A glutamate on one of the target's helices was the most distinctive residue of this site, a negative charge beside a stretch of alanine, isoleucine and methionine. The target was a GYD domain-containing protein from Gammaproteobacteria, possibly a single domain of it, and the binder was a nanobody. Nothing was measured in a lab: every structure and outcome here was computed.

Target sequence: MAMMFCVGTYSASAMKGFVANPTQDRKEIVKAMSASTGIELIDFQLTRGIFDFVAVVDGSIDQAMAVKIAVGSTGAFDQFHILEAFDITNAATLAQTTLQNYVPPQGK

Starting nanobody: QVQLQESGGGLVQAGGSLRLSCAASGRISSMGALGWYRQAPGKERELVATIYSNDRTDYADSVRGRFTIARDNAKNTVYLQMNSLNPEDTAVYYCNAMRLGADLVTADYYWGQGTQVTVSS

The two are predicted to dock like this:
Amino acid sequence: MAMMFCVGTYSASAMKGFVANPTQDRKEIVKAMSASTGIELIDFQLTRGIFDFVAVVDGSIDQAMAVKIAVGSTGAFDQFHILEAFDITNAATLAQTTLQNYVPPQGK
Amino acid sequence: QVQLQESGGGLVQAGGSLRLSCAASGRISSMGALGWYRQAPGKERELVATIYSNDRTDYADSVRGRFTIARDNAKNTVYLQMNSLNPEDTAVYYCNAMRLGADLVTADYYWGQGTQVTVSS
Repeated sequence: MAMMFCVGTYSASAMKGFVANPTQDRKEIVKAMSASTGIELIDFQLTRGIFDFVAVVDGSIDQAMAVKIAVGSTGAFDQFHILEAFDITNAATLAQTTLQNYVPPQGK
Repeated sequence: QVQLQESGGGLVQAGGSLRLSCAASGRISSMGALGWYRQAPGKERELVATIYSNDRTDYADSVRGRFTIARDNAKNTVYLQMNSLNPEDTAVYYCNAMRLGADLVTADYYWGQGTQVTVSS
């Protein structure tokens, strides 16, 4: 299980839904959806800026991909990205090894 | 179309208990969320408790530890067990159901007519 951040943008069709029902509780709808798919919702916020929402979830990448595929198939989103949290220590350690083996082309 | 009918309200002394029931005309097992709201005189309607399709629950802080939401899919009924009642719990209690659309993004909402709960000191 891993912490993941789902971010994206709503389509014009989804925006019409917000206009048609401006009092909808989007967080409760997302909670209900997460319950039906098995992924745990930690937090959900509608946001201003480059993304329209951020959802913080805990589960497997397969669960998050299933959500992306399911909700993406509805046409409600223009973008949907899954950002998996990671511990940089292992990657940085491997990068040290890569740098140690690197021979730059300057020939001296 | 789903119809919801609350029952079990009434007058109770402080410290007492009541169990509210909500009978549904449609399958509650198909709902994304089932819940109870309440509205006290002069106040806005507020969420009391919610139960989701995976049986996770969420409660308002003012009732946590005292109220328990449950459902019985076979009887098509949602319950609210209210213990340790105090006068601030006096309100009309409404049953609510939310059906997720097939798109998992939209939802329909259904409301009952409400049942009065009055807690005397």

Residues were numbered sequentially along each chain, without an antibody numbering scheme. In the starting model, the binder's CDR2 met that glutamate, E28, and the target's nearby K31, A32 and A35. CDR3 covered a largely nonpolar patch including the target's I29, M33, V71 and F77. Each mutant was compared with the parent sequence, meaning the best design up to that point.

## Mutant 1: Y52E

With Y52E, binding would probably be compromised. In the parent sequence, this CDR2 tyrosine donated a hydrogen bond to the target's E28 and lay against K31, A32 and A35. The mutant could not be placed reliably on the target. Glutamate presumably failed on two counts, giving up the ring's broad surface and bringing a negative charge toward E28. The substitution was dropped.

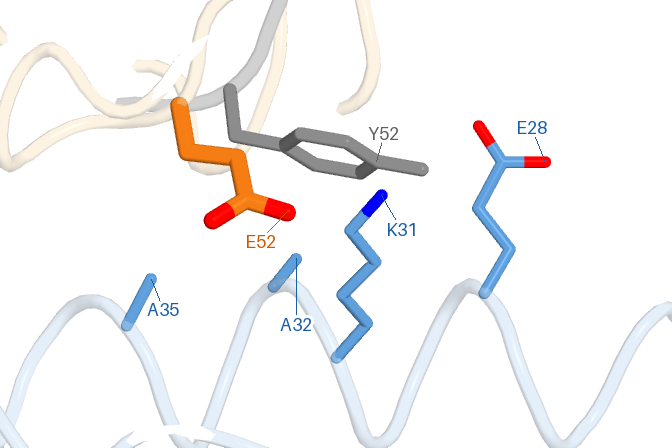
Y52E near the target's E28, K31, A32 and A35, with the old side chain in gray, the new one in orange and target residues in blue. Each close-up shows one of several predicted models, with close polar atoms joined by dashes; the discussion ignores those that don't recur across predictions.

## Mutant 2: Y52H+L104I

Given Y52H+L104I, predicted binding fell. The binder's L104, in CDR3, had rested on the target's M33 and V71, but the mutant gave no dependable complex to inspect. Histidine may have been too short to reproduce tyrosine's bond to E28, or isoleucine's branch near the backbone may have fitted poorly. The two effects could not be separated, and neither substitution was kept.

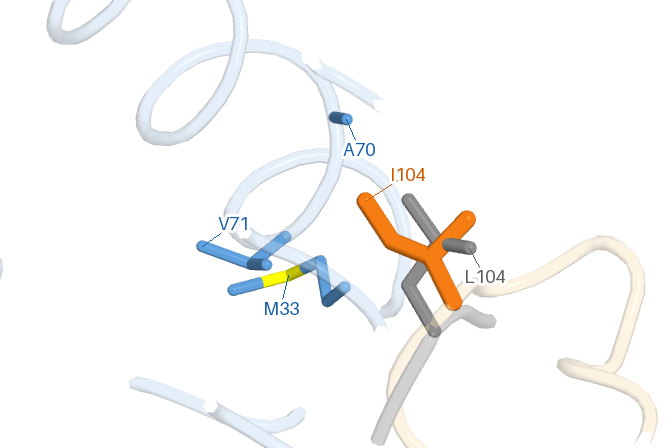
L104I beside the target's M33, A70 and V71.

## Mutant 3: T50R+Y109F

T50R+Y109F came out as a probably better binder. In CDR2, T50 had only grazed the target's E28, whereas the longer, positive arginine lay against it and formed a salt bridge. In CDR3, Y109 had brushed the target's D25 and I29, while phenylalanine, lacking the hydroxyl, settled onto Q24 and I29. The binder's V105 also gained contact with the target's Y10, and its T106 with G17. Either substitution could have contributed, and both entered the parent sequence.

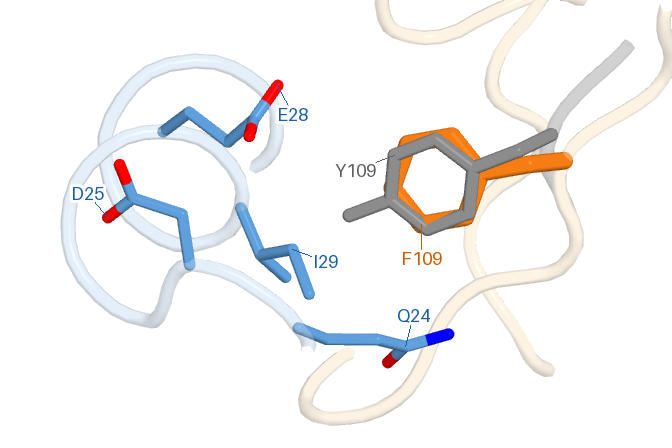
Y109F with the target's Q24, D25, E28 and I29.

## Mutant 4: S53R+D103E

The computed effect of S53R+D103E was strongly unfavorable. The binder's S53, in CDR2, had sat at the edge of contact with the target's A32, A35 and S36, and D103, in CDR3, had made a backbone hydrogen bond to T74. No trustworthy arrangement emerged for the mutant. Arginine may have lacked room so close to the helix, though this pair alone could not assign the blame. The parent sequence stood.

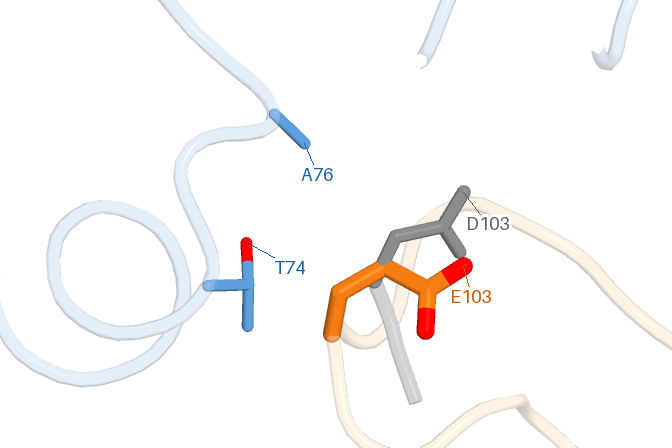
D103E, laid onto the parent sequence's complex, near the target's T74 and A76.

## Mutant 5: T106R+F109V

T106R+F109V was expected to weaken binding greatly. These CDR3 positions had touched the target's G17 and its Q24 and I29, respectively, and the mutant's placement was too uncertain to read new contacts. A glycine lets a partner approach closely, so a bulky arginine may have been awkward there. Valine, meanwhile, offered much less surface than phenylalanine. Both were discarded.

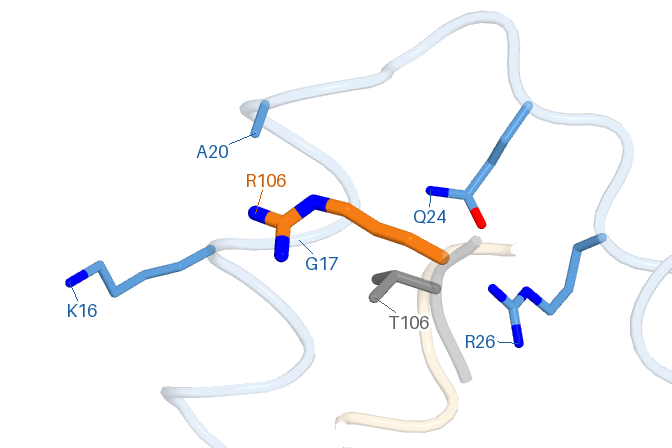
T106R among the target's K16, G17, A20, Q24 and R26.

## Mutant 6: M98Y

With M98Y, binding would probably be severely compromised. This CDR3 methionine had lain across the target's E28, I29 and A32, in the middle of the interface. With tyrosine, no reliable complex was found. Methionine can bend to follow a helix surface, and a wide, rigid ring probably could not fit the same space. M98 stayed.

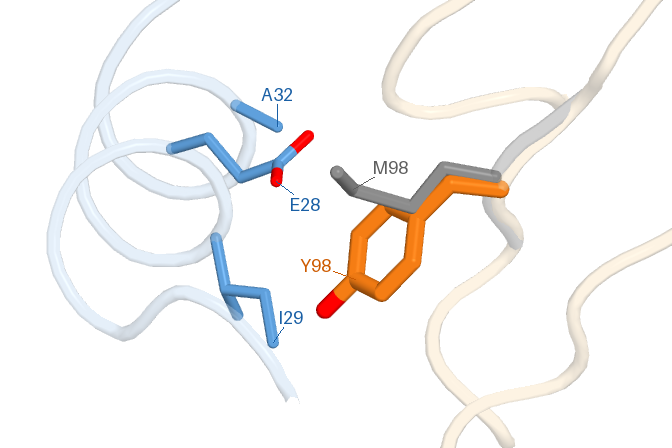
M98Y, superimposed on the parent sequence's complex, with the target's E28, I29 and A32.

## Mutant 7: G32M+F109S

Given G32M+F109S, predicted binding dropped steeply. The binder's G32, in CDR1, had just reached the target's A32, while F109 had covered Q24 and I29. The mutant had no well-defined position on the target. Methionine may have overfilled a small gap, serine may have left I29 exposed, or both. Neither was carried forward.

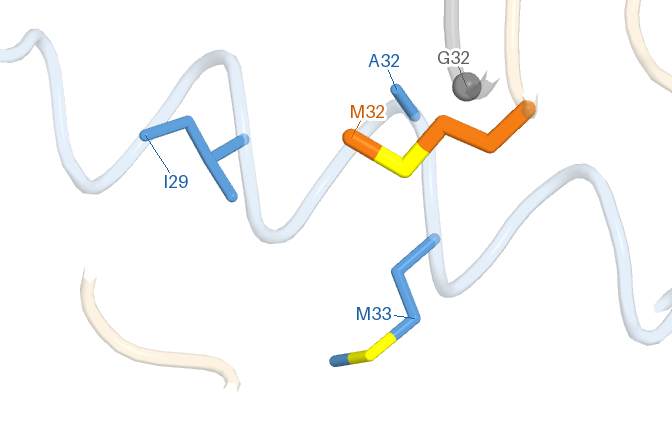
G32M facing the target's I29, A32 and M33.

## Mutant 8: G32N+R56Y

G32N+R56Y was rated a probably much worse binder. Both original residues had made only marginal contact, G32 with the target's A32 and R56, in CDR2, with E40. Again the modelled complex was unreliable. Asparagine placed a larger, polar group opposite a methyl, and tyrosine removed a positive charge near a glutamate, but such faint contacts did not settle the cause. The pair was rejected.

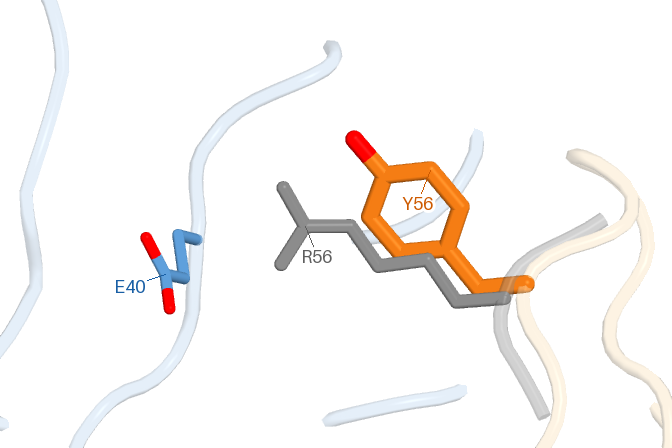
R56Y next to the target's E40.

## Mutant 9: G32A

The computed effect of G32A was favorable. Where the binder's glycine had hardly touched the target's A32, the added methyl group made steady contact. The binder's R56 also gained a hydrogen bond to the backbone of the target's G38, while its L100 lost contact with the target's A32. The gap apparently had room for one small nonpolar group. G32A joined the parent sequence.

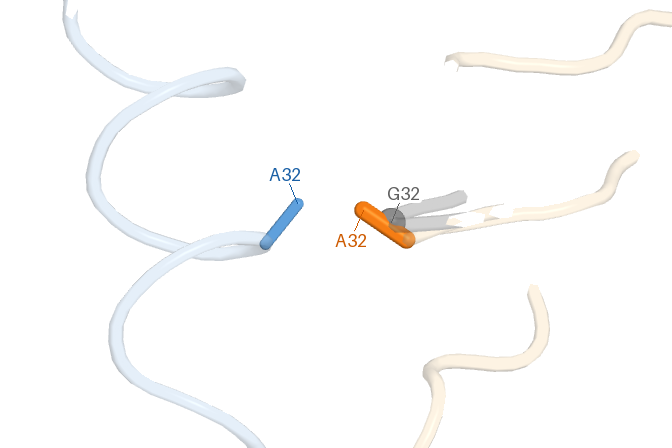
G32A opposite the target's A32.

## Mutant 10: S30D

S30D was expected to leave binding essentially unchanged. Neither serine nor aspartate at this CDR1 position kept up any contact with the target, so the new charge probably had little to attract or repel. The parent sequence retained serine.

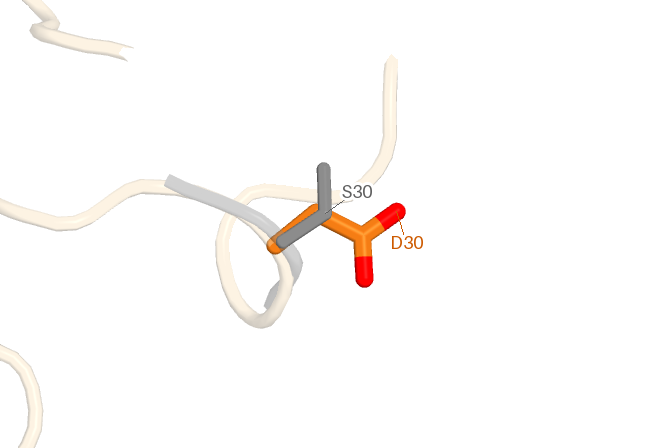
S30D, with no target residue close enough to be drawn.

## Mutant 11: R50T

With the reversion R50T, binding would probably be impaired. Threonine lost both the salt bridge and the packing against the target's E28, and the bond from the binder's R56 to the target's G38 disappeared too. This isolated one half of mutant 3 and indicated that arginine contributed in its own right, most likely through its reach and charge. R50 was retained.

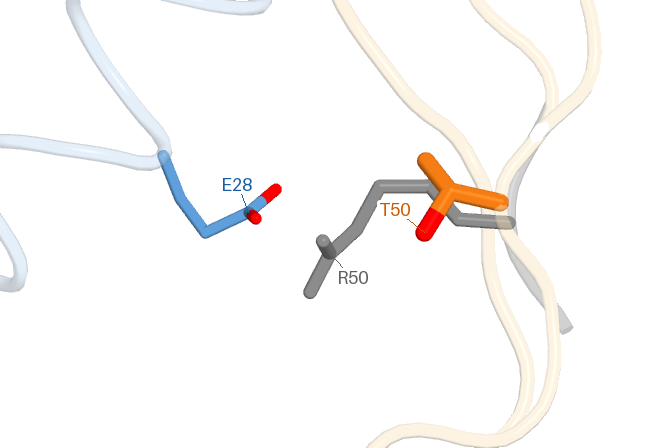
R50T beside the target's E28.

## Mutant 12: D103E

Given D103E alone, predicted binding stayed about level. The backbone hydrogen bond to the target's T74 survived, as suited a bond that did not depend on side-chain length. The binder's V105 picked up contacts with the target's A14 and A76, without a clear benefit. This pointed to S53R as the likelier problem in mutant 4, although the parent sequence had since gained G32A. D103 stayed.

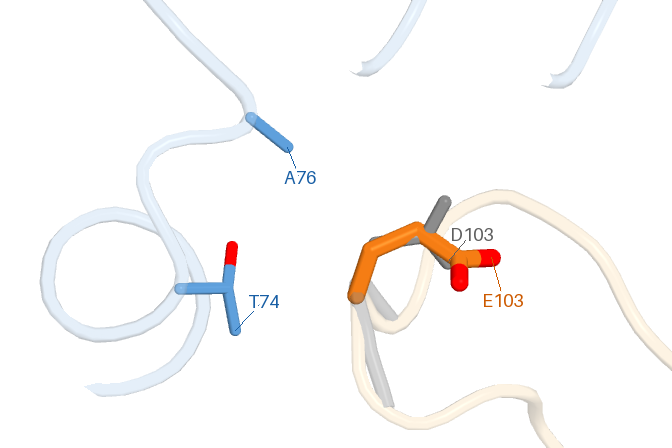
D103E near the target's T74 and A76.

## Mutant 13: T106N

T106N emerged as a probably much better binder. Threonine had simply rested on the target's G17. Asparagine kept that contact and added hydrogen bonds to the backbone of A14 and to R26. Its compact amide can both donate and accept hydrogen bonds, which seemed to suit this polar spot. The bond between the binder's R56 and the target's G38 was lost, so it was evidently dispensable. T106N entered the parent sequence.

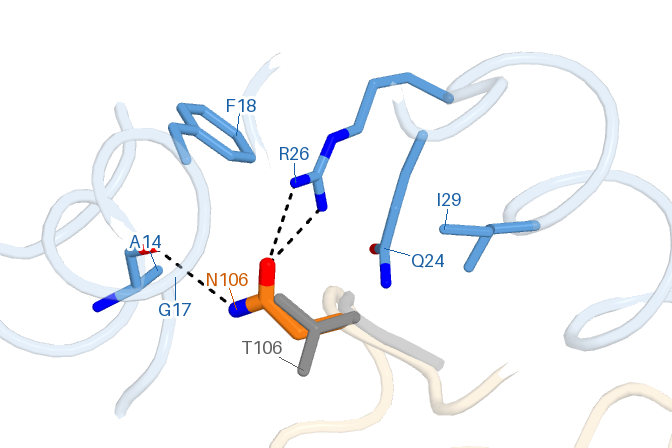
T106N among the target's A14, G17, F18, Q24, R26 and I29.

## Mutant 14: M98W

The computed effect of M98W was strongly unfavorable. Methionine's contacts with the target's E28, I29 and A32 gave way to a complex too uncertain to interpret. Together with M98Y, this suggested that the space suited a slim, flexible chain and excluded large rings. The substitution was dropped.

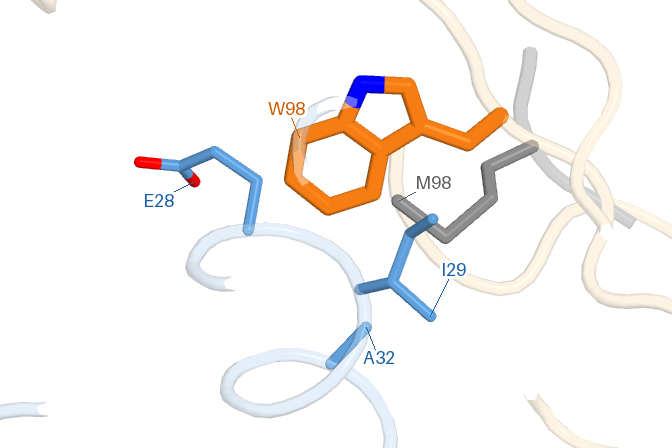
M98W against the target's E28, I29 and A32.

## Mutant 15: A32L

A32L in the binder was expected to weaken binding greatly. Leucine touched the target's M33 as well as its A32, but the binder's Y52 lost its hydrogen bond to E28. The binder's D58 also moved away from E28, and relief of that like-charge pairing did not compensate. Leucine probably wedged the surfaces apart, in keeping with the earlier mutants carrying methionine or asparagine here. Alanine stayed.

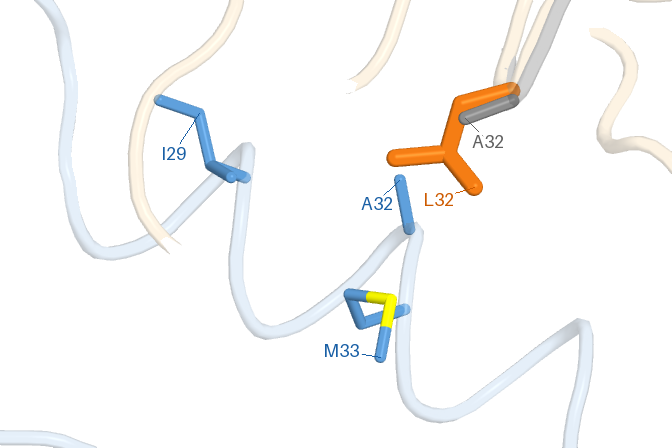
The binder's A32L facing the target's I29, A32 and M33.

## Mutant 16: A33R+L104S

With A33R+L104S, binding would probably be badly compromised. In CDR1, A33 had skimmed the target's A32, and arginine formed a salt bridge with E28. However, L104 had covered the target's A70, V71 and T74, whereas serine only brushed R26, I29, M33 and T74. The binder's D103 gained packing on T74, but its A32, N54 and V105 lost contacts with the target's A32, A35 and Y10, respectively. Lost nonpolar burial, crowding by arginine, or both may have outweighed the new salt bridge. Neither substitution was kept.

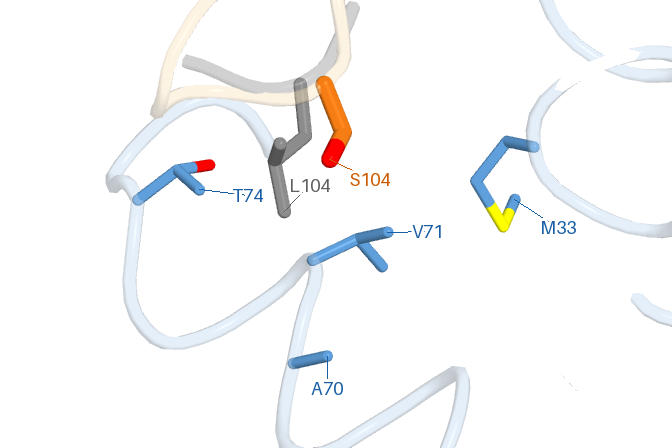
L104S with the target's M33, A70, V71 and T74.

## What the predictions favored

The best design overall was mutant 13, carrying G32A+T50R+T106N+Y109F. It had a confidently modelled interface and was predicted to bind far better than the starting nanobody.

Final nanobody: QVQLQESGGGLVQAGGSLRLSCAASGRISSMAALGWYRQAPGKERELVARIYSNDRTDYADSVRGRFTIARDNAKNTVYLQMNSLNPEDTAVYYCNAMRLGADLVNADFYWGQGTQVTVSS

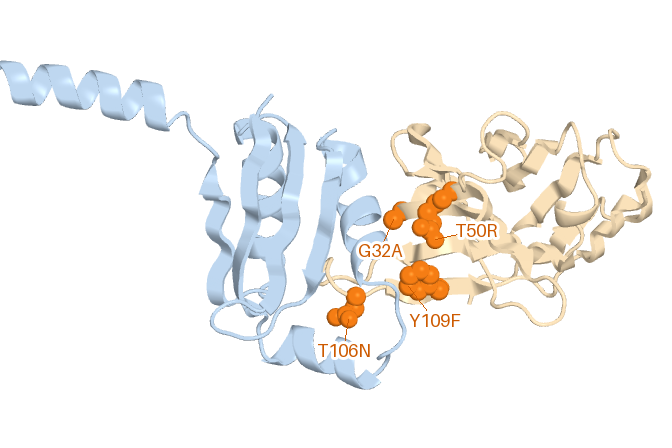
The whole final complex, with the target in pale blue, the binder in pale orange and side chains that differ from the start as orange spheres.

Around the target's E28, the predictions favored a long positive side chain at binder position 50 and a hydrogen-bonding tyrosine at 52, with D58 paired to the target's K31. Against the same helix they favored close fit, with alanine at binder position 32 and flexible methionine at 98.

In CDR3, the strongest predicted gain came from a compact amide at 106, bonding to the target's A14 and R26. Nonpolar L100, L104, V105 and F109 covered the target's M33, V71, F77 and I29, respectively, although none was substituted alone. Binder positions 30 and 103 each tolerated the acidic replacement tried.

The predictions argued against glutamate at binder position 52, large rings at 98 and leucine at 32. Less certainly, because the substitutions came in pairs, they also disfavored other residues larger than alanine at 32, arginine at 33, 53 or 106, and small side chains at 104 or 109.